# Mutating a minibinder against a TIGR00266 family protein

A phenylalanine on a strand of the target, a TIGR00266 family protein, lay at the heart of the site, with side chains from two helices of a 94-residue minibinder gathered around it.

Target sequence: MDIDIRHSPSFAVARIRLGGGESVRAESGAMMATSAGIEVTAKAEGGLTKGLKRSVLGGESLFLTRLTAGPDGGWVDLAPDLPGDMTTIEVGPGVNLARGAWLCSSDKVEINTKWGGFKNLAGGEGGFLVRAEGSGPVLASCYGALDLVELGQGETMVLDSGHLVAFSDGVSYTTRKVTRGIVQSLKSGERLVFELTGPGQVWTQSRNPSGLKSG

Starting binder: EISIYYLLSLGKEGRKEFFREMVESGNPEERIAELLRDNAYTASFNERMNMFFEFAEFLAEYRGEDRDDVIDRMKEALKNYPELQQLVDFIESL

Folding the sequences together gives this model.
């Protein structure tokens, strides 16, 4: 498949070009337009519970659309919910993403929604991160401006979870909860932060969606 | 008017506390529909769907009800809001 990003950096839209019979998995809310003959199939991956009428378990699932081109190929346009930028990340053998930053991936890339090991489990934050595994492109989107931070060996940064887009396999991390300051006027509020240690790459977004007010 | 991303930042136990208050205030099916409506243009589809099912599991446990029956009632409440039709369509396709 071929990925063409337009209107970067502020209002990015991606056109995914598919060969005959080729598929892509995409965030279900991002589908803006398609060529004729694209088959659209709803899927839920990870977090499934056997023996129930609906085999979906909240907090640990990736709700996606599989888009399949007919024999003559086709295209799909993807636009994220929030204004910002996009980047392709070549997976080999893996990259870690905030679940909300994953936009689409090739069928040759598996998305693991239950990863993170005991560090994520100790914080009770299973499902915040997903891991793209295999080989091929993953497309990430961000809210606001996208930055790439290069961490040297042993170099550490602390990042509010709302500003995280992705980080490469070489980056190790721990998570912790921090009390919001008195400026926040929250009596018992805590927020998740990441402590990231190189070597590797960290993609960040300049806007934090946790402060958005809808309505 | 609360962001789903703020609720994610609270962790599972913090979200359970928020859910308990929501249920105890009455009309929990309508309240979750209103939360999802208020986040329809700011929270990703994945995060809205995960919130829907996480609350369904909480509500089913809290009331001692079948999860699929809770999901069906919550889904009906979503139908009152045009901006939530994509979620309804997806739930019905599962």
């Amino acid at each position: 498949m071929d990925i063409d990003i337009r209107h970067s950096p502020s209002f990015a839209v991606a056109r995914i070009r598919l060969g005959g019979g080729e598929s892509v998995r995409a965030e279900s809310g991002a589908m803006m337009a398609t060529s004729a003959g694209i088959e659209v199939t709803a899927k839920a991956e990870g977090g499934l519970t056997k023996g129930l009428k609906r085999s979906v378990l909240g907090g640990e699932s990736l709700f996606l659309t599989r888009l399949t081109a007919g024999p003559d190929g086709g295209w799909v346009d993807l636009a994220p919910d929030l204004p910002g930028d996009m980047t392709t990340i070549e997976v080999g053998p893996g990259v870690n993403l905030a679940r909300g930053a994953w936009l689409c991936s090739s069928d040759k890339v598996e998305i693991n929604t239950k990863w993170g090991g005991f560090k994520n489990l100790a914080g009770g934050e299973g499902g915040f991160l997903v891991r793209a595994e295999g080989s091929g492109p993953v497309l990430a989107s961000c809210y606001g401006a996208l930055d790439l931070v290069e961490l040297g060996q042993g170099e550490t940064m602390v990042l509010d979870s709302g500003h995280l887009v992705a980080f490469s396999d070489g980056v190790s991390y721990t998570t912790r909860k921090v009390t919001r300051g008195i400026v926040q006027s929250l009596k018992s509020g805590e927020r998740l932060v990441f402590e990231l240690t190189g070597p590797g790459q960290v993609w960040t977004q300049s806007r934090n969606p946790s402060g958005l007010k809808s309505g | 008017e609360i962001s789903i991303y703020y609720l994610l930042s609270l962790g599972k136990e913090g979200r359970k506390e928020f859910f308990r208050e929501m249920v105890e205030s009455g009309n929990p099916e309508e309240r979750i529909a209103e939360l999802l409506r208020d986040n329809a243009y700011t929270a990703s589809f994945n995060e809205r769907m995960n919130m829907f099912f996480e609350f369904a599991e909480f509500l089913a446990e809290y009331r001692g009800e079948d999860r699929d029956d809770v999901i069906d009632r919550m889904k009906e409440a979503l139908k009152n809001y045009p901006e939530l039709q994509q979620l309804v369509d997806f739930i019905e396709s599962l």

Every structure and outcome here was predicted by computer, and none was measured. Each design was made from the parent, meaning the best binder up to that point.

Design 1. S44T, in the loop before binder helix 4, was predicted to leave affinity unchanged. Serine had only grazed target Asp81, whereas threonine rested against target Glu27 and Gly100. The added contact brought no evident benefit, and the parent was retained.

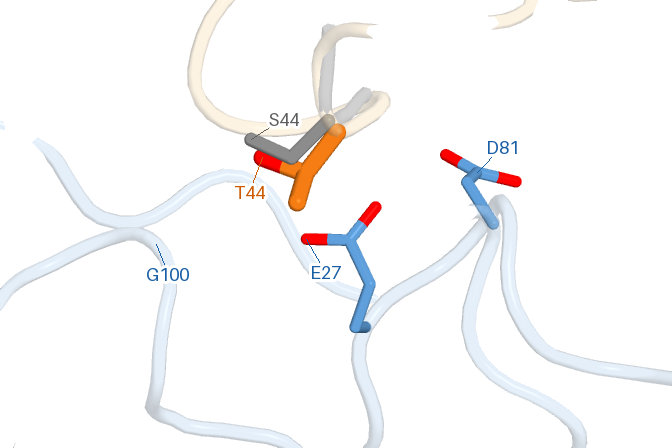
S44T near target Glu27, Asp81 and Gly100, with the old side chain gray, the new one orange and target residues blue. Each close-up shows one of several predicted models, with close polar atoms joined by dashes; only those that persist from model to model count as bonds in the text.

Design 2. N50S, in helix 4, was expected to enhance affinity and became the parent. Asparagine had hydrogen-bonded to the backbone of target Gly59 and Ser61 and touched Phe63 and Arg99; serine kept only the Gly59 contacts. The binder shifted, losing salt bridges to target Glu60 and Arg99 while reaching target Leu192 and Glu125. The smaller side chain may have allowed a better overall fit.

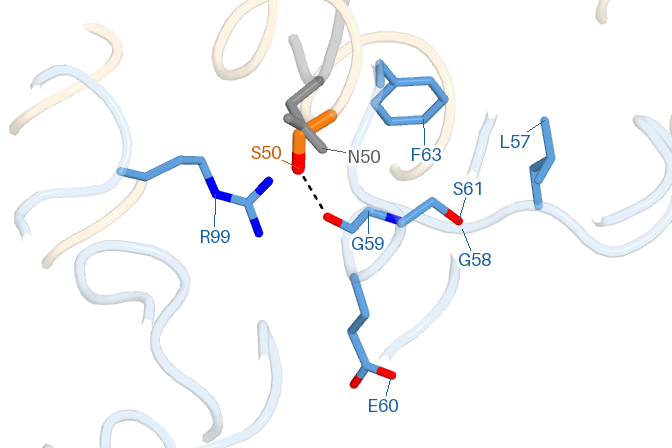
N50S with target Gly59, Ser61, Phe63 and Arg99.

Design 3. F90L, in helix 6, was predicted to destabilize the complex and was dropped. The aromatic ring had spanned target Ser28, Ala42, Phe63 and Leu64, but leucine reached only Phe63. Hydrophobicity alone seemed insufficient for so broad a patch.

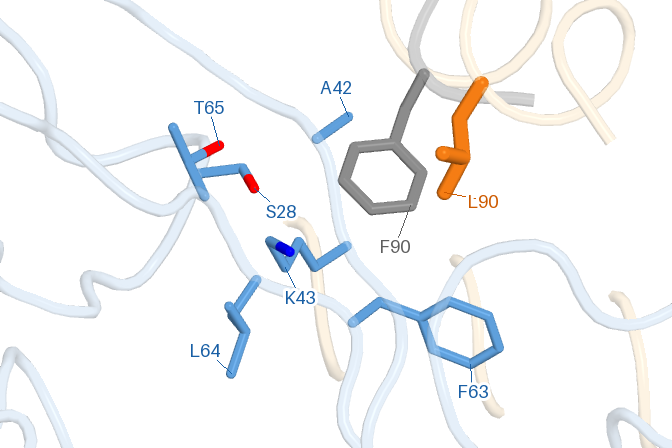
F90L with target Ser28, Ala42, Phe63 and Leu64.

Design 4. E57K reversed a charge in helix 4 with no appreciable change in predicted affinity, so the parent stood. Glutamate had merely skimmed target Gly58 and lysine found no lasting partner, consistent with a peripheral position.

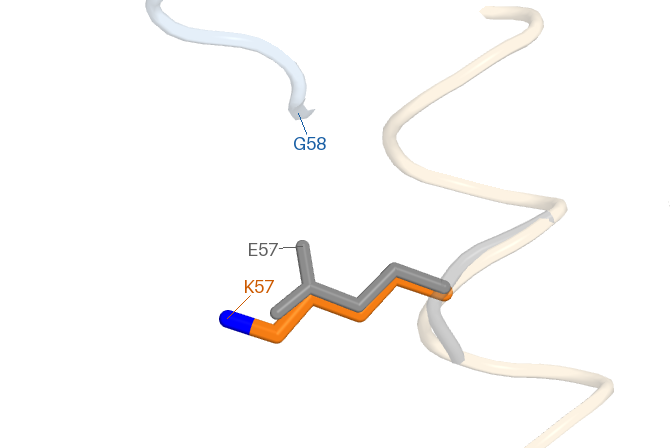
E57K beside target Gly58.

Design 5. S9M, in helix 1, was predicted to stabilize the complex and was carried forward. Serine had touched target Leu192 and made a backbone hydrogen bond to Lys177. Methionine lay among target Phe128, Ser161, Thr175, Leu192 and Phe194, while binder Leu8 also met Phe128. The long nonpolar chain probably filled a largely hydrophobic pocket that serine could not.

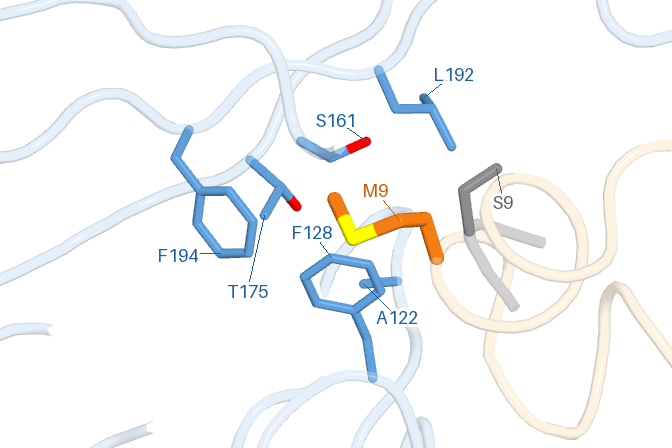
S9M with target Phe128, Ser161, Thr175, Leu192 and Phe194.

Design 6. E1Q, at the binder's amino terminus, had no clear effect on expected affinity and was not kept. Both side chains only brushed target Lys187, so removing the charge apparently cost little.

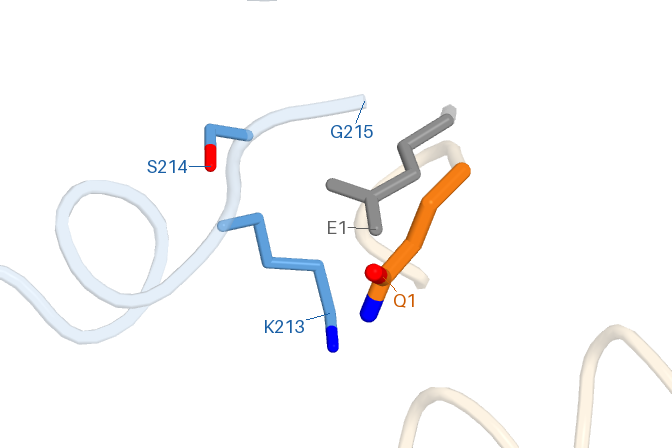
E1Q near target Lys213, Ser214 and Gly215.

Design 7. T42S in helix 3 and D68E in helix 5 were together expected to enhance affinity, and both entered the parent. Binder Ser42 loosened threonine's contacts with target Pro209 and Leu212. Binder Glu68 preserved the salt bridge to target Arg54, packed against that residue and added a hydrogen bond to the backbone of target Ser55. Its longer reach may have helped, but neither mutation was tested alone.

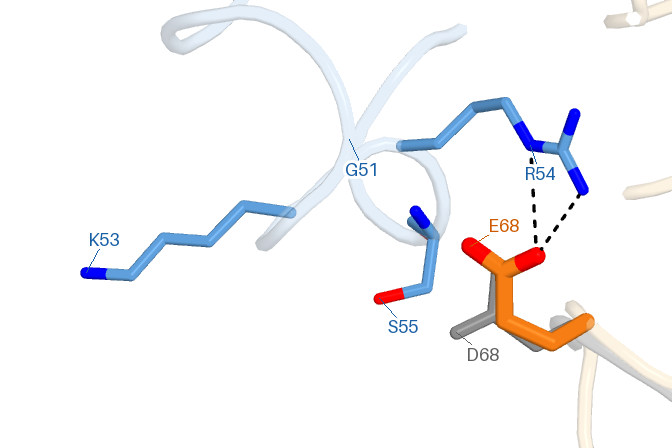
D68E with target Lys53, Arg54 and Ser55.

Design 8. S93Y, in helix 6, left the complex's predicted stability about the same and was set aside. Tyrosine lay against target Thr41 and Ala42, where serine had made little contact. However, binder Leu94 lost its hold on Ala42, perhaps cancelling the gain.

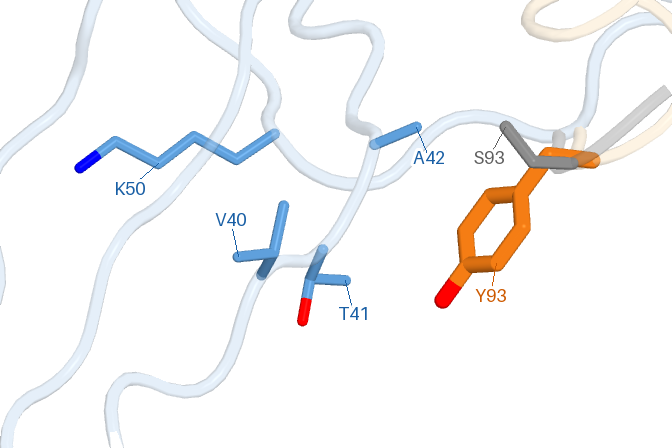
S93Y beside target Thr41 and Ala42.

Design 9. L8E, S42H, S44Q and E47R were expected to reduce affinity sharply and were discarded. In helix 1, Glu8 gave up leucine's packing against target Gly127 and Phe128. In helix 4, Arg47 lost glutamate's hydrogen bond to the target Gly100 backbone and put positive charge beside target Arg99. Binder Gln44 gained a bond to Gly100, binder His42 stayed marginal, and the whole binder shifted. Lost nonpolar contact and charge repulsion were both plausible causes.

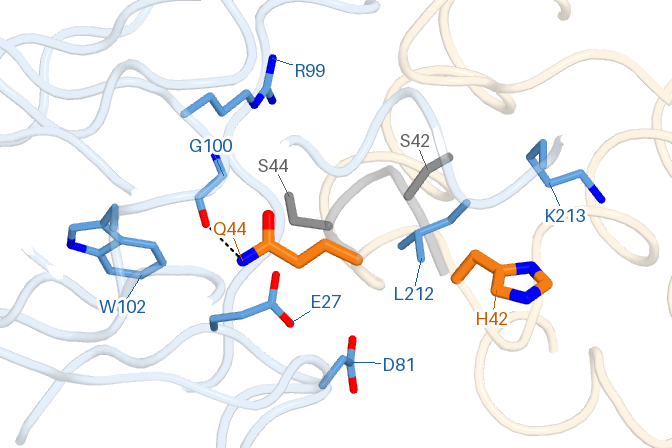
S44Q and S42H with target Glu27, Arg99, Gly100, Leu212 and Lys213.

Design 10. L10V, E13L, R67M and L94H were predicted to destabilize the complex, leaving the parent in place. Binder Val10 and Leu13 gained packing, on target Ile182 and Leu192 and on target Gly123 respectively. In helix 5, though, Met67 lost arginine's hydrogen bonds to the backbone of target Ser55 and Leu57. The binder's terminal His94 bonded to target Ala42 but let go of Lys43 and Arg54. These losses may have outweighed the gains.

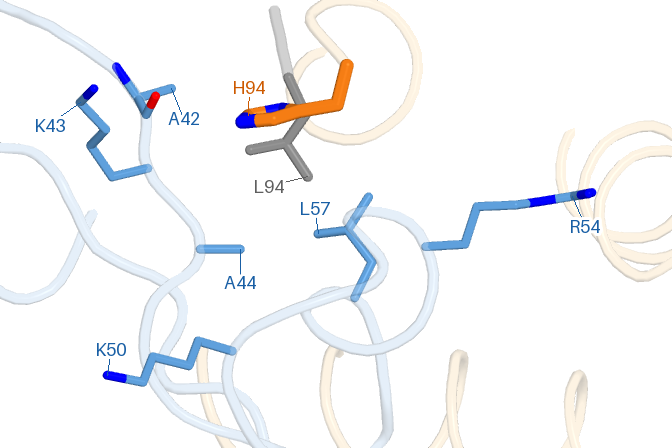
L94H with target Ala42, Lys43 and Arg54.

Design 11. F45M, at the start of helix 4, was expected to enhance affinity and was adopted. Like phenylalanine, methionine lay against target Ser28 and Gly29 and bonded through its backbone to Glu27. These matching contacts did not explain the improvement.

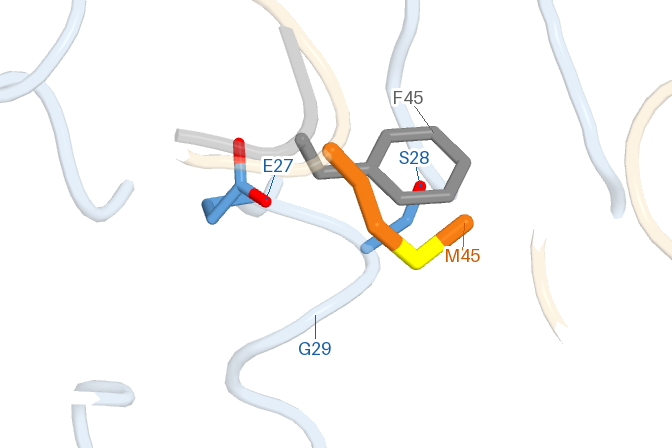
F45M with target Glu27, Ser28 and Gly29.

Design 12. M49I, in helix 4, was predicted to be neutral and was not retained. Isoleucine covered target Phe63 as methionine had, suggesting that either nonpolar shape suited the ring.

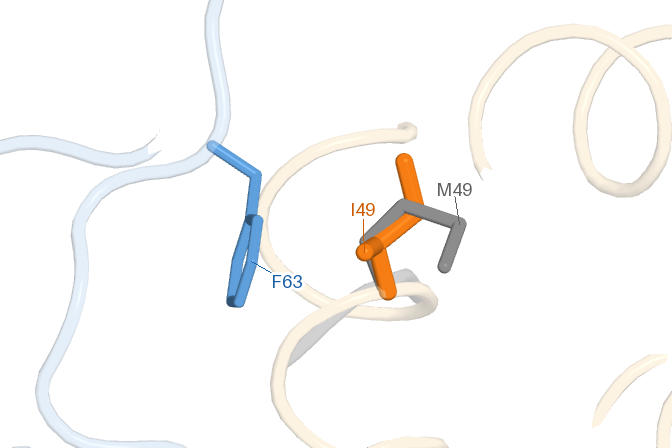
M49I beside target Phe63.

Design 13. Y5Q, Y41L, S44T and E57K were jointly predicted to stabilize the complex, giving a new parent. In helix 1, Gln5 kept tyrosine's contact with target Phe128 but released Gly162, Pro209 and Ser210. Binder Leu41 remained at the fringe, and binder Thr44 settled against target Glu27 and Gly100. E57K removed a negative charge near target Glu60. S44T and E57K had each been neutral in earlier parents, so the gain may have come from the other mutations or from the combination.

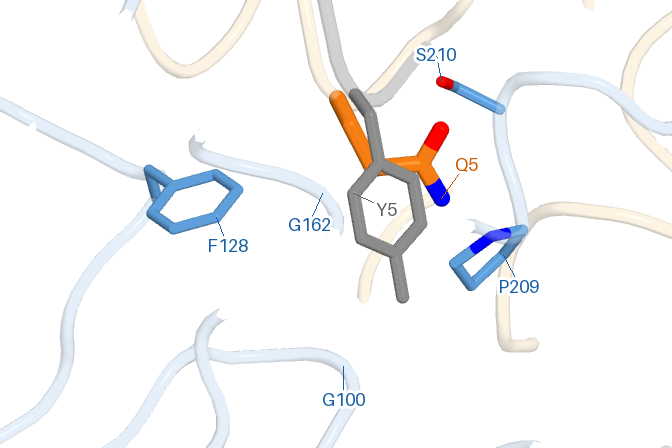
Y5Q with target Phe128, Gly162, Pro209 and Ser210.

Design 14. D38Y, in helix 3, made little difference to expected affinity, and the parent stood. A backbone hydrogen bond to target Ser214 gave way to packing against Lys213, apparently an even exchange.

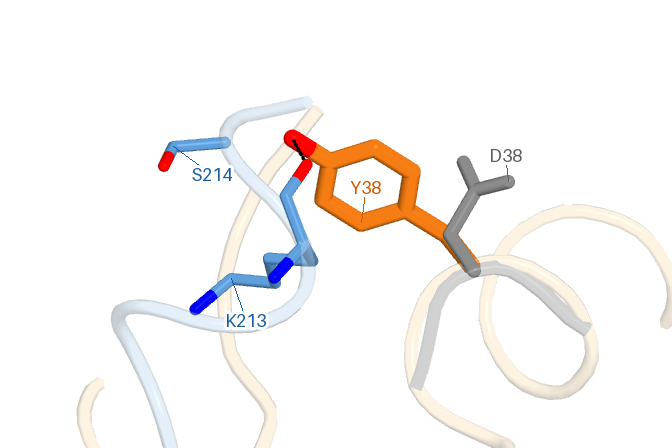
D38Y beside target Lys213 and Ser214.

Design 15. M49E was expected to reduce affinity and was rejected. Glutamate hydrogen-bonded to target Ser28 but no longer covered target Phe63, and binder Asn46 lost its bond to the Phe63 backbone. Since isoleucine had been tolerated, this helix 4 position appeared to need a nonpolar side chain against the ring.

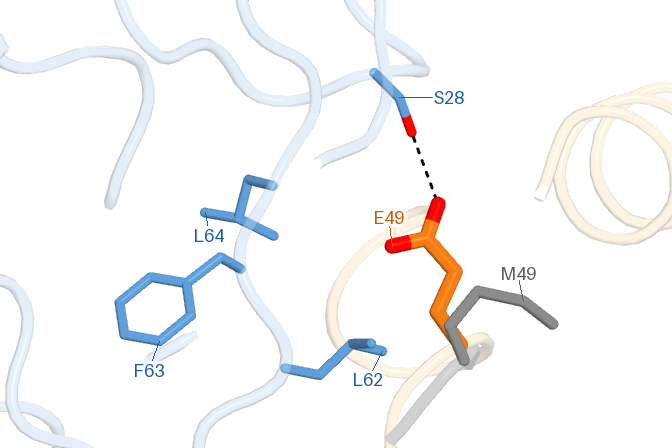
M49E with target Ser28, Leu62, Phe63 and Leu64.

Design 16. E68R, in helix 5, left predicted stability essentially unaltered and was not kept. Arginine still touched target Ser55 but lost the hydrogen bond to its backbone and the salt bridge to target Arg54. Those polar contacts therefore seemed dispensable in this parent.

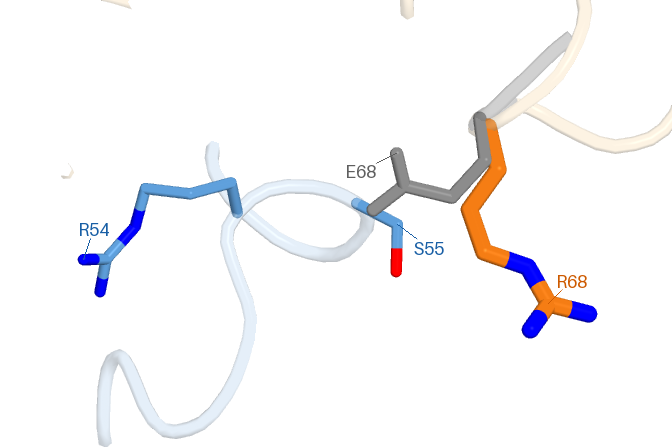
E68R beside target Arg54 and Ser55.

Design 17. M45Y, E47P, R67Y and E68L were predicted to destabilize the complex greatly, and none was kept. Binder Tyr45 preserved methionine's contacts. Binder Pro47 lost the hydrogen bond to target Gly100 and most contact with Arg99, and may have strained helix 4. In helix 5, Tyr67 bonded to target Leu57 but no longer to Ser55, while Leu68 traded its polar contacts for packing against target Arg54. No single mutation could be blamed.

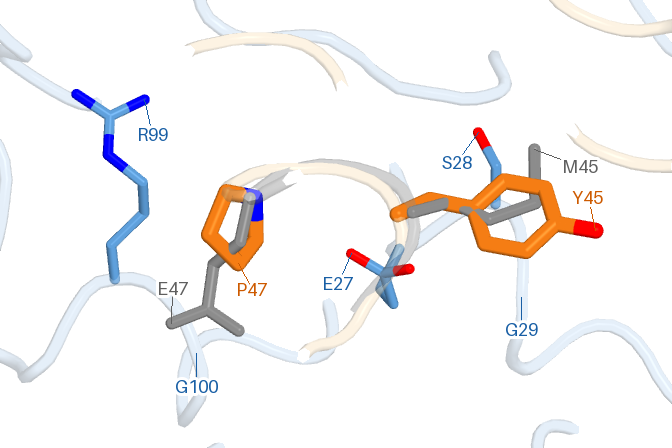
M45Y and E47P with target Glu27, Ser28, Gly29, Arg99 and Gly100.

Design 18. L8A, F53L, E54K and F90M were expected to reduce affinity and were dropped. Binder Ala8 lost target Gly127, binder Leu53 lost target Arg54 and Gly58, and binder Met90 lost target Ser28 and Ala42. In helix 4, Lys54 gained a hydrogen bond to the target Gly59 backbone but approached the like charge of target Arg99. Thinner packing was a likely contributor, echoing F90L.

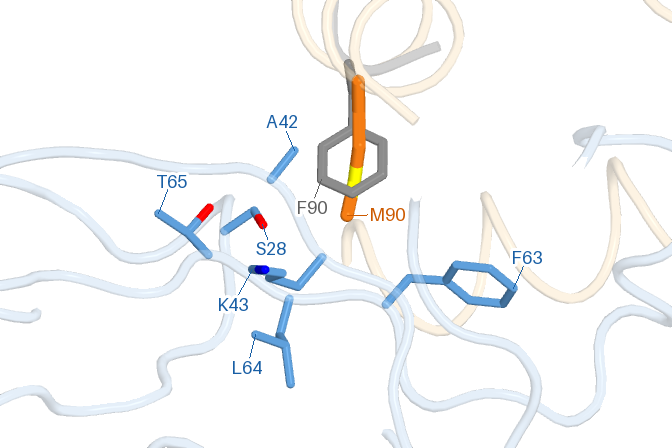
F90M with target Ser28, Ala42, Phe63 and Leu64.

Design 13 was the best overall, with a confidently modelled interface and predicted binding far better than the starting binder's. It carried Y5Q, S9M, Y41L, T42S, S44T, F45M, N50S, E57K and D68E.

Final binder: EISIQYLLMLGKEGRKEFFREMVESGNPEERIAELLRDNALSATMNERMSMFFEFAKFLAEYRGEDREDVIDRMKEALKNYPELQQLVDFIESL

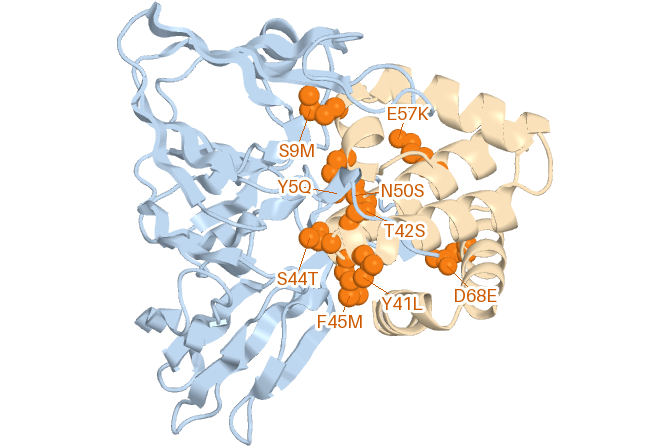
The final complex, with the target pale blue, the binder pale orange and side chains that differ from the start as orange spheres.

The predictions favored a binder that covered two hydrophobic regions of this target. Around target Phe63, they preferred phenylalanine at binder position 90, a nonpolar residue at 49 and a small serine at 50, with methionine at 45 over nearby target Ser28 and Gly29. At the pocket lined by target Phe128, Leu192 and Phe194, they preferred a long nonpolar side chain, methionine, at binder position 9. Binder Leu8 and Phe53 added packing, and binder Glu47 and Arg67 hydrogen-bonded to the target backbone; these seemed worth keeping, although they were only ever changed in groups.

The predictions disfavored aliphatic replacements for binder Phe90, a carboxylate facing target Phe63 and, less certainly, positive charge near target Arg99. Single mutations at binder positions 1, 38, 44, 57, 68 and 93 made little difference, even when they added contacts.